# Editing an antibody Fv against a gammaproteobacterial cytoplasmic protein

Target, a cytoplasmic protein from Gammaproteobacteria (possibly one domain of it): MDRELAEKTSLLALKIGAAMDNNLALIKDGCSEQEFKNYQQATGKVMGELLTSFMNPIYEQHPSLKPKKMGGEYEVDPKIYK

Starting Fv, numbered sequentially along each chain: VH: EVQLVQSGAEVKKPGASVKVSCKASGYTFTDYTMHWVRQAPGQGLEWIGYIDPDKSYTTYRRKFQGRVTMTADTSTSTVYMELSSLRSEDTAVYYCARAGDGNVFSFGFAYWGQGTLVTVSS VL: DVQVTQSPSSLSASVGDRVTITCRSSQSIDAWFRIRGLSWYLHKPGKAPQLLIYEVSSRASGVPDRFSGSGSGTDFTLTISSLQPEDFATYYCQQTAWEPATFGQGTKVEIK

Folding the sequences together gives this model.
């Protein structure tokens, strides 16, 4: 995968992760504690697969795209997380 | 029941290498990353890195980069951590650890191996 | 690297006391995507660490409800509401919001 497409794919994965995390916050506010814990677990499994299957392969091929929070040097536009 | 069983204690001389194993059971081995954490005598806990056994992807703390290698054998559900160019300050108990169900990103380690003492002395 | 610093380094308390340990991070513990990666462990000599709290305030399976976690931003607290004899241990906080994951230096809790 060339770097330009890899960058777009990495940024997409970050947006998906943020959206799932935002939705989990809504579930926490609107559901029982047991239902929240069930969805917390389910969200974690999905986000784990996003990391291992989408993101890590990109950063192996293109280390310069690895985000700063993950120990890389790539500066992510905060708007991606919003 | 999730279990992580590590190989036995090792005594090494400076400059040698050590390879510690961690055999997993009670869960689907390739669904979770495996982390390594160590504790030197009188010191706190120190994270070393992790391996994704499904994709053989690894990430290491920068101070260990170039000296640590993690591998996985999916046929035996075993992770290995090899540390080379050993120094006396590498004397520590080494643990393998897995995150609890449902939050891979937080890396709250719910399951730990029993620990492997590695002693580096002249 | 993001540092986490615990306070106090050690304390002595009696069975039944309320104990509070603080953890301060050099960077805000915002979620990587919004999941706050701040955990607490109990560690006794010769044993593996035991996860008490993950994601700031979620108790791990089998952990008694006398253990609670709270905090946000850079400041986090572990509270033991009524100290028991088995709670004599060293406690560690850990941040995982930033790679590399880092542990605090530990807080030794001694029973008088």
């Amino acid at each position: 995968m060339d770097r330009e497409l890899a960058e777009k794919t990495s940024l997409l994965a970050l947006k998906i992760g943020a959206a799932m995390d935002n939705n989990l916050a809504l579930i926490k506010d609107g559901c029982s504690e047991q239902e929240f814990k069930n969805y917390q677990q389910a969200t974690g499994k999905v986000m784990g697969e996003l990391l291992t299957s989408f993101m890590n392969p990109i950063y192996e091929q293109h280390p310069s795209l690895k985000p700063k929070k993950m120990g890389g040097e790539y500066e992510v536009d905060p708007k991606i997380y919003k | 029941e999730v279990q992580l069983v590590q190989s036995g204690a090792e005594v090494k001389k400076p400059g040698a290498s050590v390879k510690v194993s961690c055999k997993a059971s009670g869960y689907t081995f390739t669904d979770y990353t495996m982390h390594w954490v160590r504790q030197a005598p009188g010191q706190g806990l120190e994270w070393i890195g992790y391996i994704d056994p499904d994709k053989s992807y690894t990430t290491y703390r920068r101070k260990f980069q170039g000296r640590v290698t993690m591998t996985a054998d999916t046929s035996t559900s075993t992770v290995y951590m090899e540390l080379s160019s050993l120094r006396s300050e590498d004397t520590a108990v080494y643990y393998c650890a897995r995150a609890g169900d449902g939050n891979v990103f937080s890396f709250g380690f719910a399951y730990w191996g029993q620990g492997t003492l590695v002693t580096v002395s002249s | 690297d993001v540092q986490v610093t615990q306070s106090p380094s050690s304390l002595s308390a009696s069975v039944g006391d309320r104990v509070t340990i603080t953890c301060r991070s050099s960077q805000s513990i915002d979620a990587w995507f919004r999941i706050r990666g701040l955990s607490w462990y109990l560690h006794k000599p010769g044993k593996a660490p035991q996860l008490l709290i993950y994601e700031v305030s979620s108790r791990a399976s089998g952990v008694p409800d006398r253990f609670s976690g709270s905090g946000s931003g850079t400041d986090f607290t572990l509270t033991i509401s009524s100290l028991q004899p088995e709670d004599f241990a060293t406690y560690y906080c850990q941040q995982t919001a930033w790679e590399p994951a880092t542990f605090g230096q530990g807080t030794k809790v001694e029973i008088k």

Every structure here is predicted, and every binding outcome is computed from those models rather than measured.

## CDR-H3 and CDR-L1

Trial 1 makes heavy-chain D101→S, where the aspartate rests against target Q41. Predicted binding is essentially unchanged. Serine also meets Q41, which suggests that this pose does not need the charge. The starting design remains the parent sequence, the best so far and the base for the next edit.

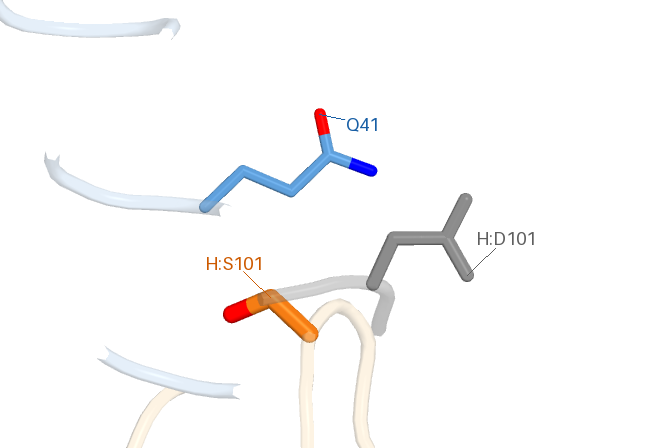
Heavy-chain D101→S beside target Q41, with the old side chain gray, the new one orange and the target blue. These views use one predicted model apiece and draw its polar contacts as dashes; the text goes by what most predictions agree on, which may be fewer bonds.

Trial 2 tests light-chain I29→V + R34→L. I29 has no steady target contact, while R34 lies against target D21 and N22 and hydrogen-bonds to the latter. Predicted affinity is higher, and both edits enter the parent sequence. V29 still lacks a steady partner, but L34 settles against target G17 and M47, and light-chain S57 and S58 gain hydrogen bonds to target K28 and Q40. Leucine plausibly suits this nonpolar patch, although its effect is not isolated.

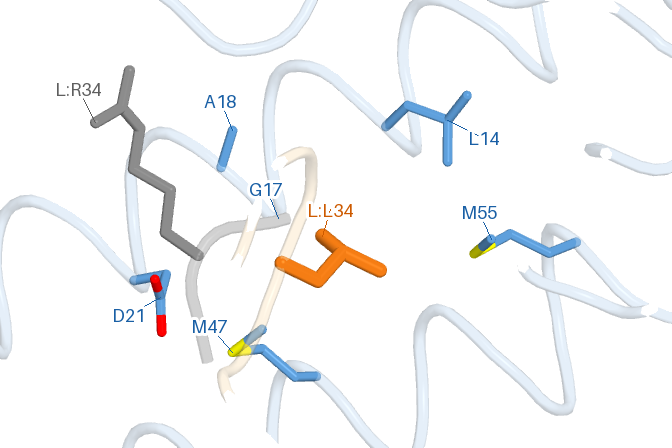
Light-chain R34→L near target G17, D21 and M47, with the old binder laid onto the new pose.

## CDR-H2, CDR-L3 and neighboring loops

Trial 3 combines heavy-chain Y57→K + D101→E. Y57 contacts target N56, Y59 and E60 and hydrogen-bonds to K66; D101 only grazes target Q41 and K45. Predicted binding is greatly reduced, and no reliable pose emerges. Replacing an aromatic ring with a positive charge near target K66 may be costly, but either edit could be responsible.

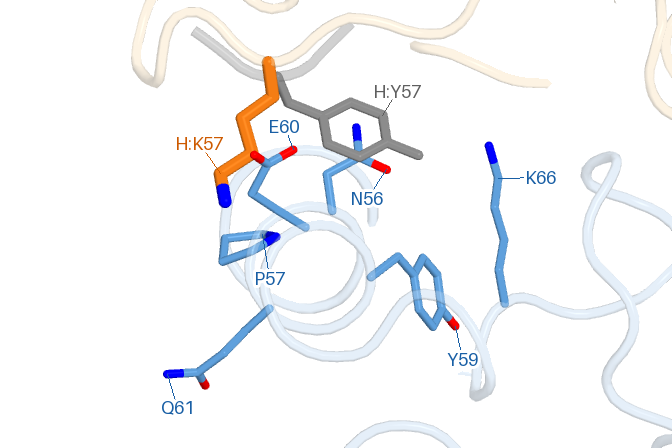
Heavy-chain Y57→K laid onto the earlier pose, near target N56, Y59, E60 and K66.

In trial 4, light-chain A97→W enlarges a residue that just reaches target K69. The edit is predicted to be damaging. Tryptophan does press against K69, so the contacts alone do not explain the loss.

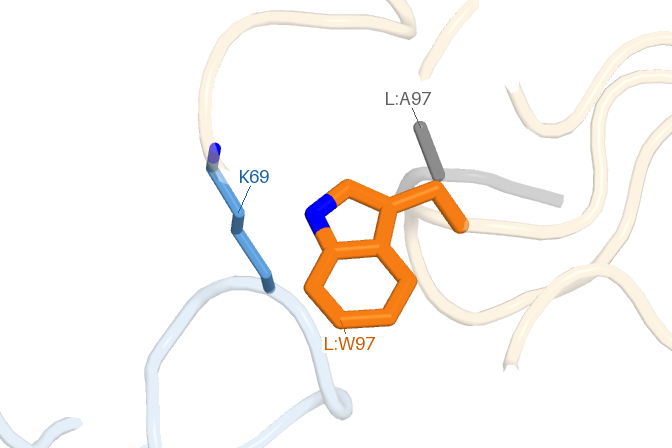
Light-chain A97→W beside target K69.

Trial 5 pairs heavy-chain D101→Q + light-chain A97→Y. Both old residues make glancing contacts, D101 with target Q41 and K45, and A97 with target K69. Predicted affinity is much lower, and the placement of the Fv is uncertain. A poorly accommodated ring at light-chain 97 would agree with trial 4, though the glutamine may contribute.

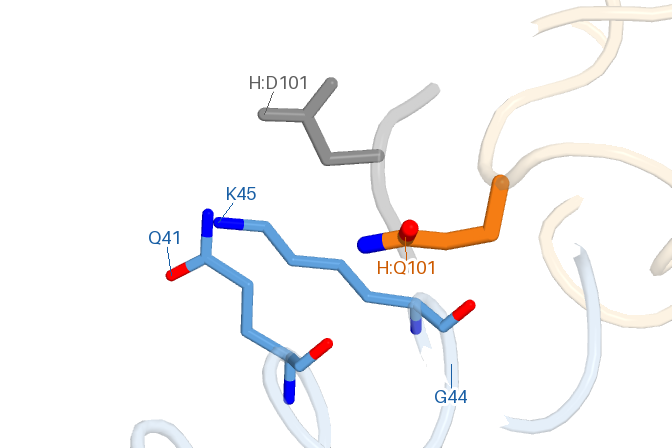
Heavy-chain D101→Q laid onto the earlier pose, near target Q41, G44 and K45.

Trial 6 makes light-chain I35→Y + A97→Q, where I35 sits against target M47 and A97 skims target K69. The pair is predicted to be severely damaging. There is no dependable pose to inspect, but both replacements are larger and more polar, and either might disturb the fit.

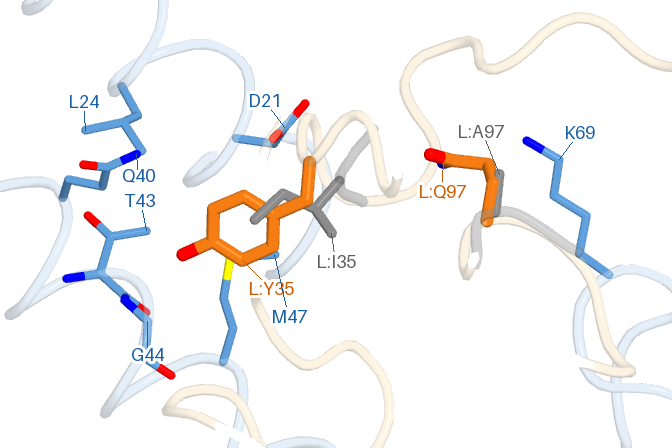
Light-chain I35→Y + A97→Q laid onto the earlier pose, near target D21, M47 and K69.

Trial 7 joins heavy-chain Y50→F + light-chain L34→E + light-chain E99→Q. Y50 hydrogen-bonds to target N56, and L34 touches target G17 and M47. E99 forms a salt bridge with target K66, shares a backbone hydrogen bond with K69 and contacts M70. Predicted binding is sharply reduced, leaving the pose unresolved. The edits remove a hydroxyl, put a charge at a nonpolar contact and neutralize a salt-bridge partner, any of which could hurt.

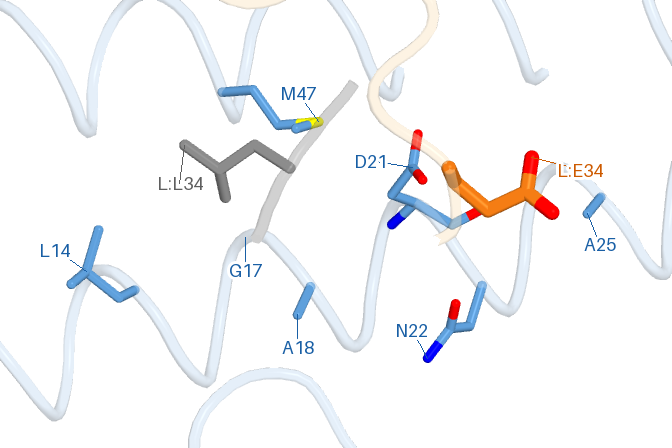
Light-chain L34→E laid onto the earlier pose, near target G17, D21 and M47.

Trial 8 tests heavy-chain D101→N + light-chain D30→Y + light-chain I35→K. D101 brushes target Q41 and K45, D30 has no steady partner, and I35 meets target M47. Predicted affinity is far lower, again without a trustworthy pose. A charged lysine facing methionine is one possible cause.

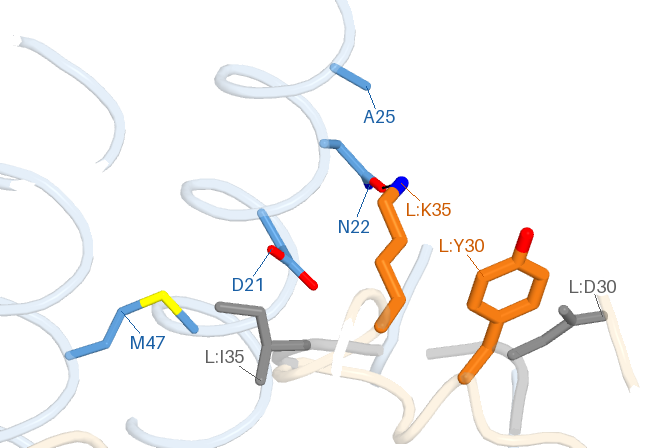
Light-chain I35→K + D30→Y with target D21, N22, A25 and M47.

Trial 9 brings together heavy-chain D52→Y + light-chain W32→F + light-chain I35→L. D52 contacts target T52, W32 contacts target K69 and Y81, and I35 contacts target M47. Predicted binding is improved, and all three edits join the parent sequence.

The pose shifts. Y52 keeps the contact with target T52, F32 nestles among target L14, P67, K69, M70, V76 and Y81, and L35 moves to target K69 and M70. Heavy-chain D31 gains a salt bridge to target K45, while heavy-chain Y50 and Y57 lose their hydrogen bonds. The smaller ring of F32 may fit this largely hydrophobic surface better, but the credit belongs to the edits as a set.

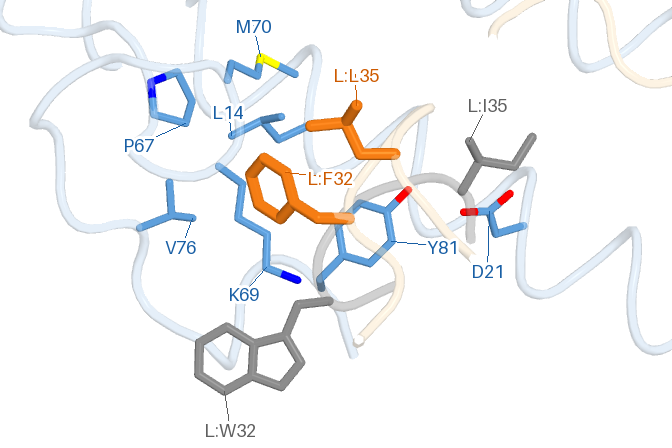
Light-chain W32→F + I35→L among target L14, P67, K69, M70, V76 and Y81.

## Around target Q40–E49 and the K69 loop

Trial 10 introduces heavy-chain G102→I at a CDR-H3 glycine that scarcely reaches target Q40 and Q41. The edit is predicted to be strongly damaging. Isoleucine only skims target Q40, Q41 and G44, and light-chain F33 loses its contacts with target Y81. The branched side chain may disturb the loop while adding little packing in return.

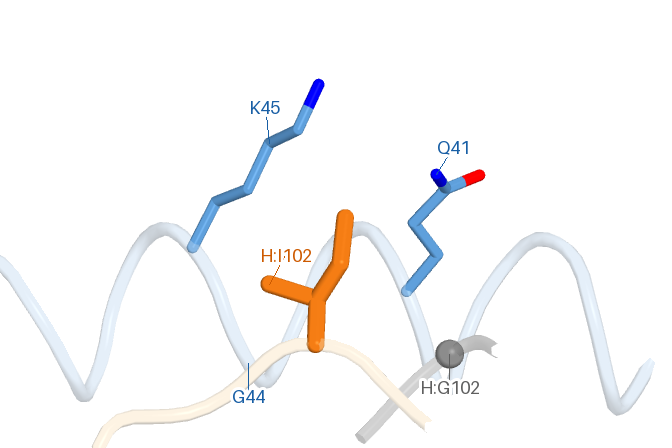
Heavy-chain G102→I near target Q41, G44 and K45, with the old binder laid onto the new pose.

Trial 11 makes light-chain A97→L, where alanine still lightly touches target K69. Predicted affinity is much lower, and the model cannot place the Fv reliably. Together with the tryptophan result, this suggests that the position prefers a small side chain despite making so little contact.

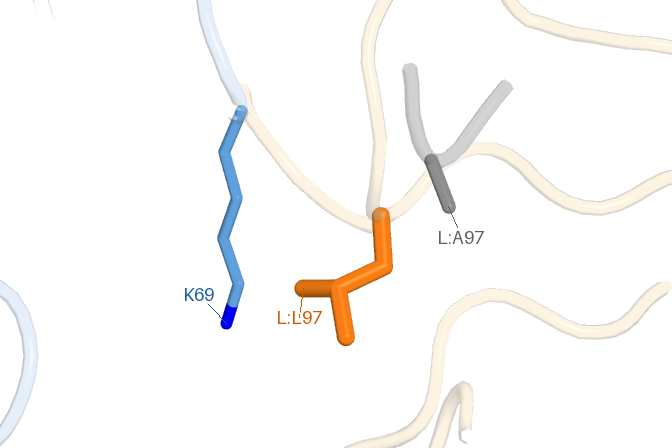
Light-chain A97→L beside target K69.

Trial 12 combines heavy-chain G102→E + light-chain F32→I. G102 grazes target Q40 and Q41, while F32 occupies the broad patch that includes target L14, M70 and Y81. Predicted binding is reduced. E102 reaches target Q40, but I32 retains only target K69 and Y81. Lost aromatic packing is a plausible cause, inseparable here from the added glutamate.

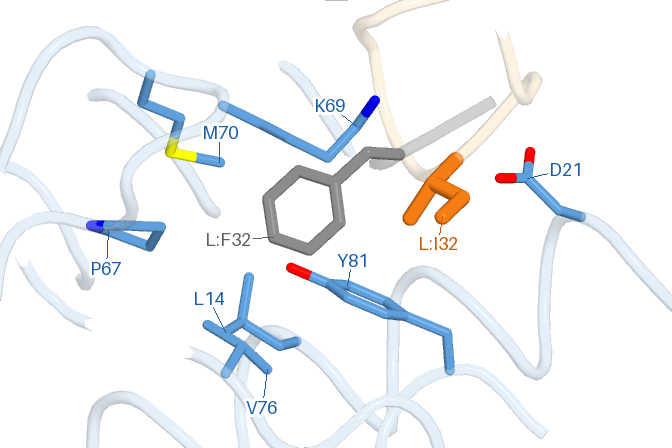
Light-chain F32→I among target L14, P67, K69, M70, V76 and Y81.

In trial 13, heavy-chain D54→R reverses a CDR-H2 charge that lies close to the likewise negative target E49. Predicted affinity is lower. Arginine forms a salt bridge with E49, yet light-chain F32 loses target V76, and light-chain F33 loses target M70 and a backbone hydrogen bond to Y81. The local gain may be outweighed by these losses elsewhere.

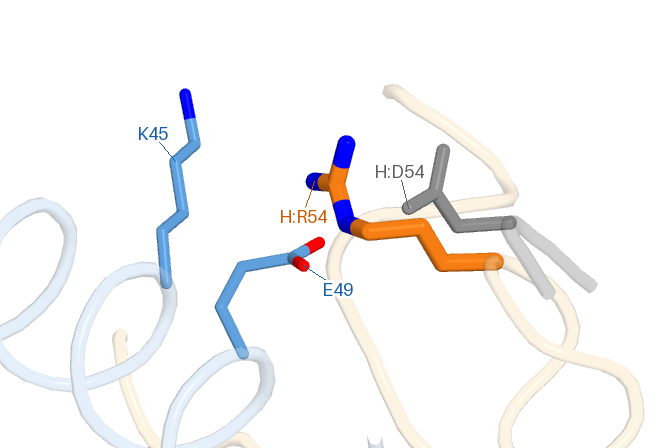
Heavy-chain D54→R near target K45 and E49.

Trial 14 tests heavy-chain Y52→T + light-chain F33→V + light-chain W98→E. Y52 touches target T52, and W98 lies along target K68 and K69. F33 reaches widely, to target L14, G17, M47, L50, L51, M55, M70 and Y81. The combination is predicted to be highly damaging. In a shifted pose, the threonine still meets target T52, but V33 keeps packing only with target L14 and M47, and E98 only with target K69. Removing so much aromatic surface probably costs more than a new backbone hydrogen bond from V33 to target D21 returns.

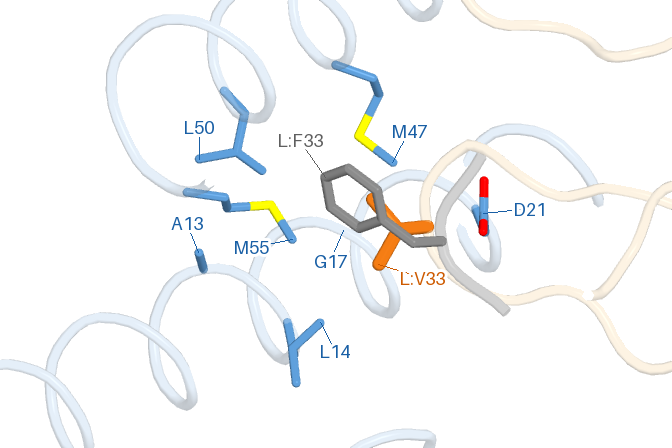
Light-chain F33→V among target L14, G17, D21, M47, L50 and M55.

Trial 15 makes heavy-chain G102→P, replacing the glycine that brushes target Q40 and Q41. Predicted affinity is much higher, and the parent sequence takes the proline. The pose shifts, with P102 seated against target Q40, Q41 and G44. Heavy-chain D31 and K55 gain hydrogen bonds to target Q41 and S53, respectively. Proline may restrain the loop in a useful shape while its compact ring fits against the helix at target G44, which has no side chain. Added bulk alone is an unlikely explanation, given the isoleucine result.

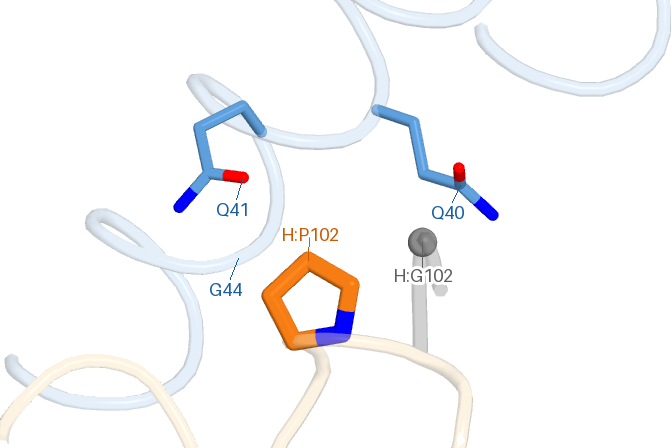
Heavy-chain G102→P near target Q40, Q41 and G44, with the old binder laid onto the new pose.

Trial 16 makes heavy-chain D101→N, where the aspartate now rests against target Q40 and hydrogen-bonds to it. Predicted binding is greatly reduced. Asparagine keeps the contact but not the bond, and heavy-chain D31 loses its salt bridge to target K45. Serine is tolerated here in the starting design, so the importance of the carboxylate appears to depend on the pose.

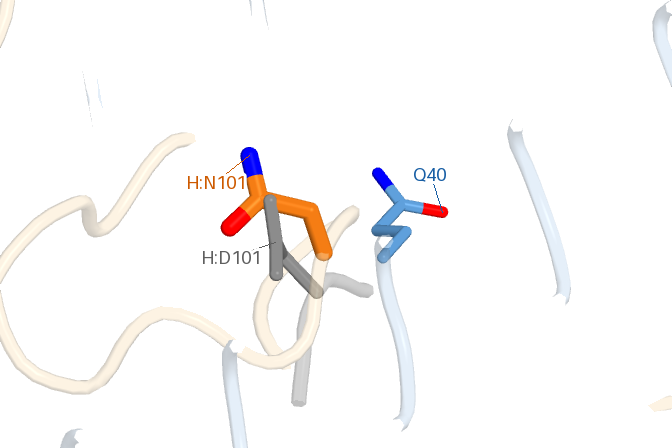
Heavy-chain D101→N beside target Q40.

Trial 17 restores starting residues with heavy-chain P102→G + light-chain F32→W + light-chain L34→R. P102 contacts target Q40, Q41 and G44; F32 now meets target P78 and Y81; and L34 touches target L14, P67, K69 and M70. Predicted affinity is lower, so the parent sequence stands. G102 only grazes target G44, W32 lies against target K69, M70 and Y81, and R34 offers just a backbone hydrogen bond to target D21. Losing the proline and leucine packing probably contributes, though no edit is isolated.

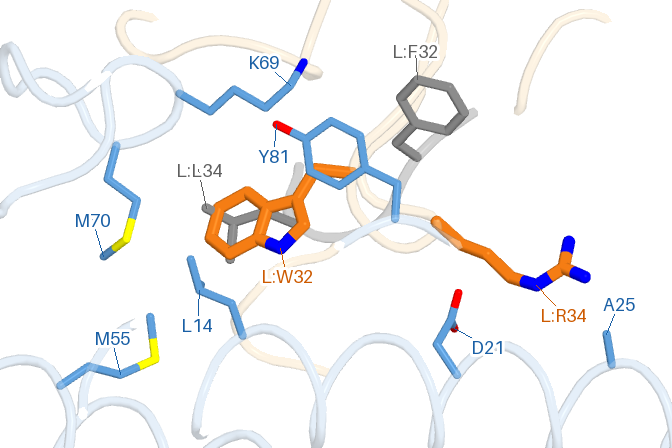
Light-chain L34→R + F32→W near target L14, D21, K69, M70 and Y81, with the old binder laid onto the new pose.

## The whole interface

The best design comes from trial 15, with much higher predicted affinity than the start. It carries heavy-chain D52→Y + G102→P and light-chain I29→V + W32→F + R34→L + I35→L.

Final sequence: VH: EVQLVQSGAEVKKPGASVKVSCKASGYTFTDYTMHWVRQAPGQGLEWIGYIYPDKSYTTYRRKFQGRVTMTADTSTSTVYMELSSLRSEDTAVYYCARAGDPNVFSFGFAYWGQGTLVTVSS VL: DVQVTQSPSSLSASVGDRVTITCRSSQSVDAFFLLRGLSWYLHKPGKAPQLLIYEVSSRASGVPDRFSGSGSGTDFTLTISSLQPEDFATYYCQQTAWEPATFGQGTKVEIK

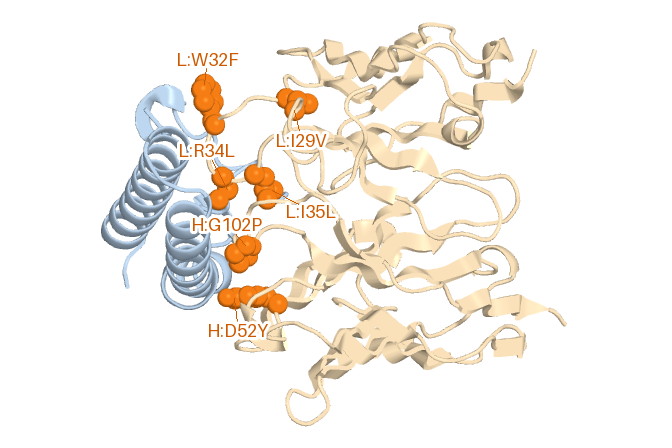
The final complex, with the target pale blue, the binder pale orange and the side chains that differ from the start as orange spheres.

The predictions favor a hydrophobic CDR-L1. Light-chain F32, F33 and L34 together cover target L14, M47, M70 and Y81, flanked by salt bridges from light-chain D30 to target K69 and light-chain R36 to target D21. Light-chain L35 and E99 hold target K69 through backbone hydrogen bonds, while light-chain W98 lays its ring along target K68 and K69.

On the heavy chain, they favor proline at 102 and, beside it, an aspartate at 101 that hydrogen-bonds to target Q40. Nonpolar V104 and F105 cover target M47 and L51, and aromatic Y52 and Y57 follow the same target helix. Heavy-chain D31 and K55 supply opposite charges for target K45 and E49.

The predictions argue against enlarging light-chain A97, placing isoleucine at heavy-chain 102, or changing heavy-chain D101 to asparagine beside the proline. Less certainly, because the edits come in groups, they disfavor charges at light-chain 34 and 35 and the loss of aromatic rings at the interface. Even a new salt bridge, as with heavy-chain R54, can come with lower predicted affinity, so each contact is best judged alongside the rest of the pose.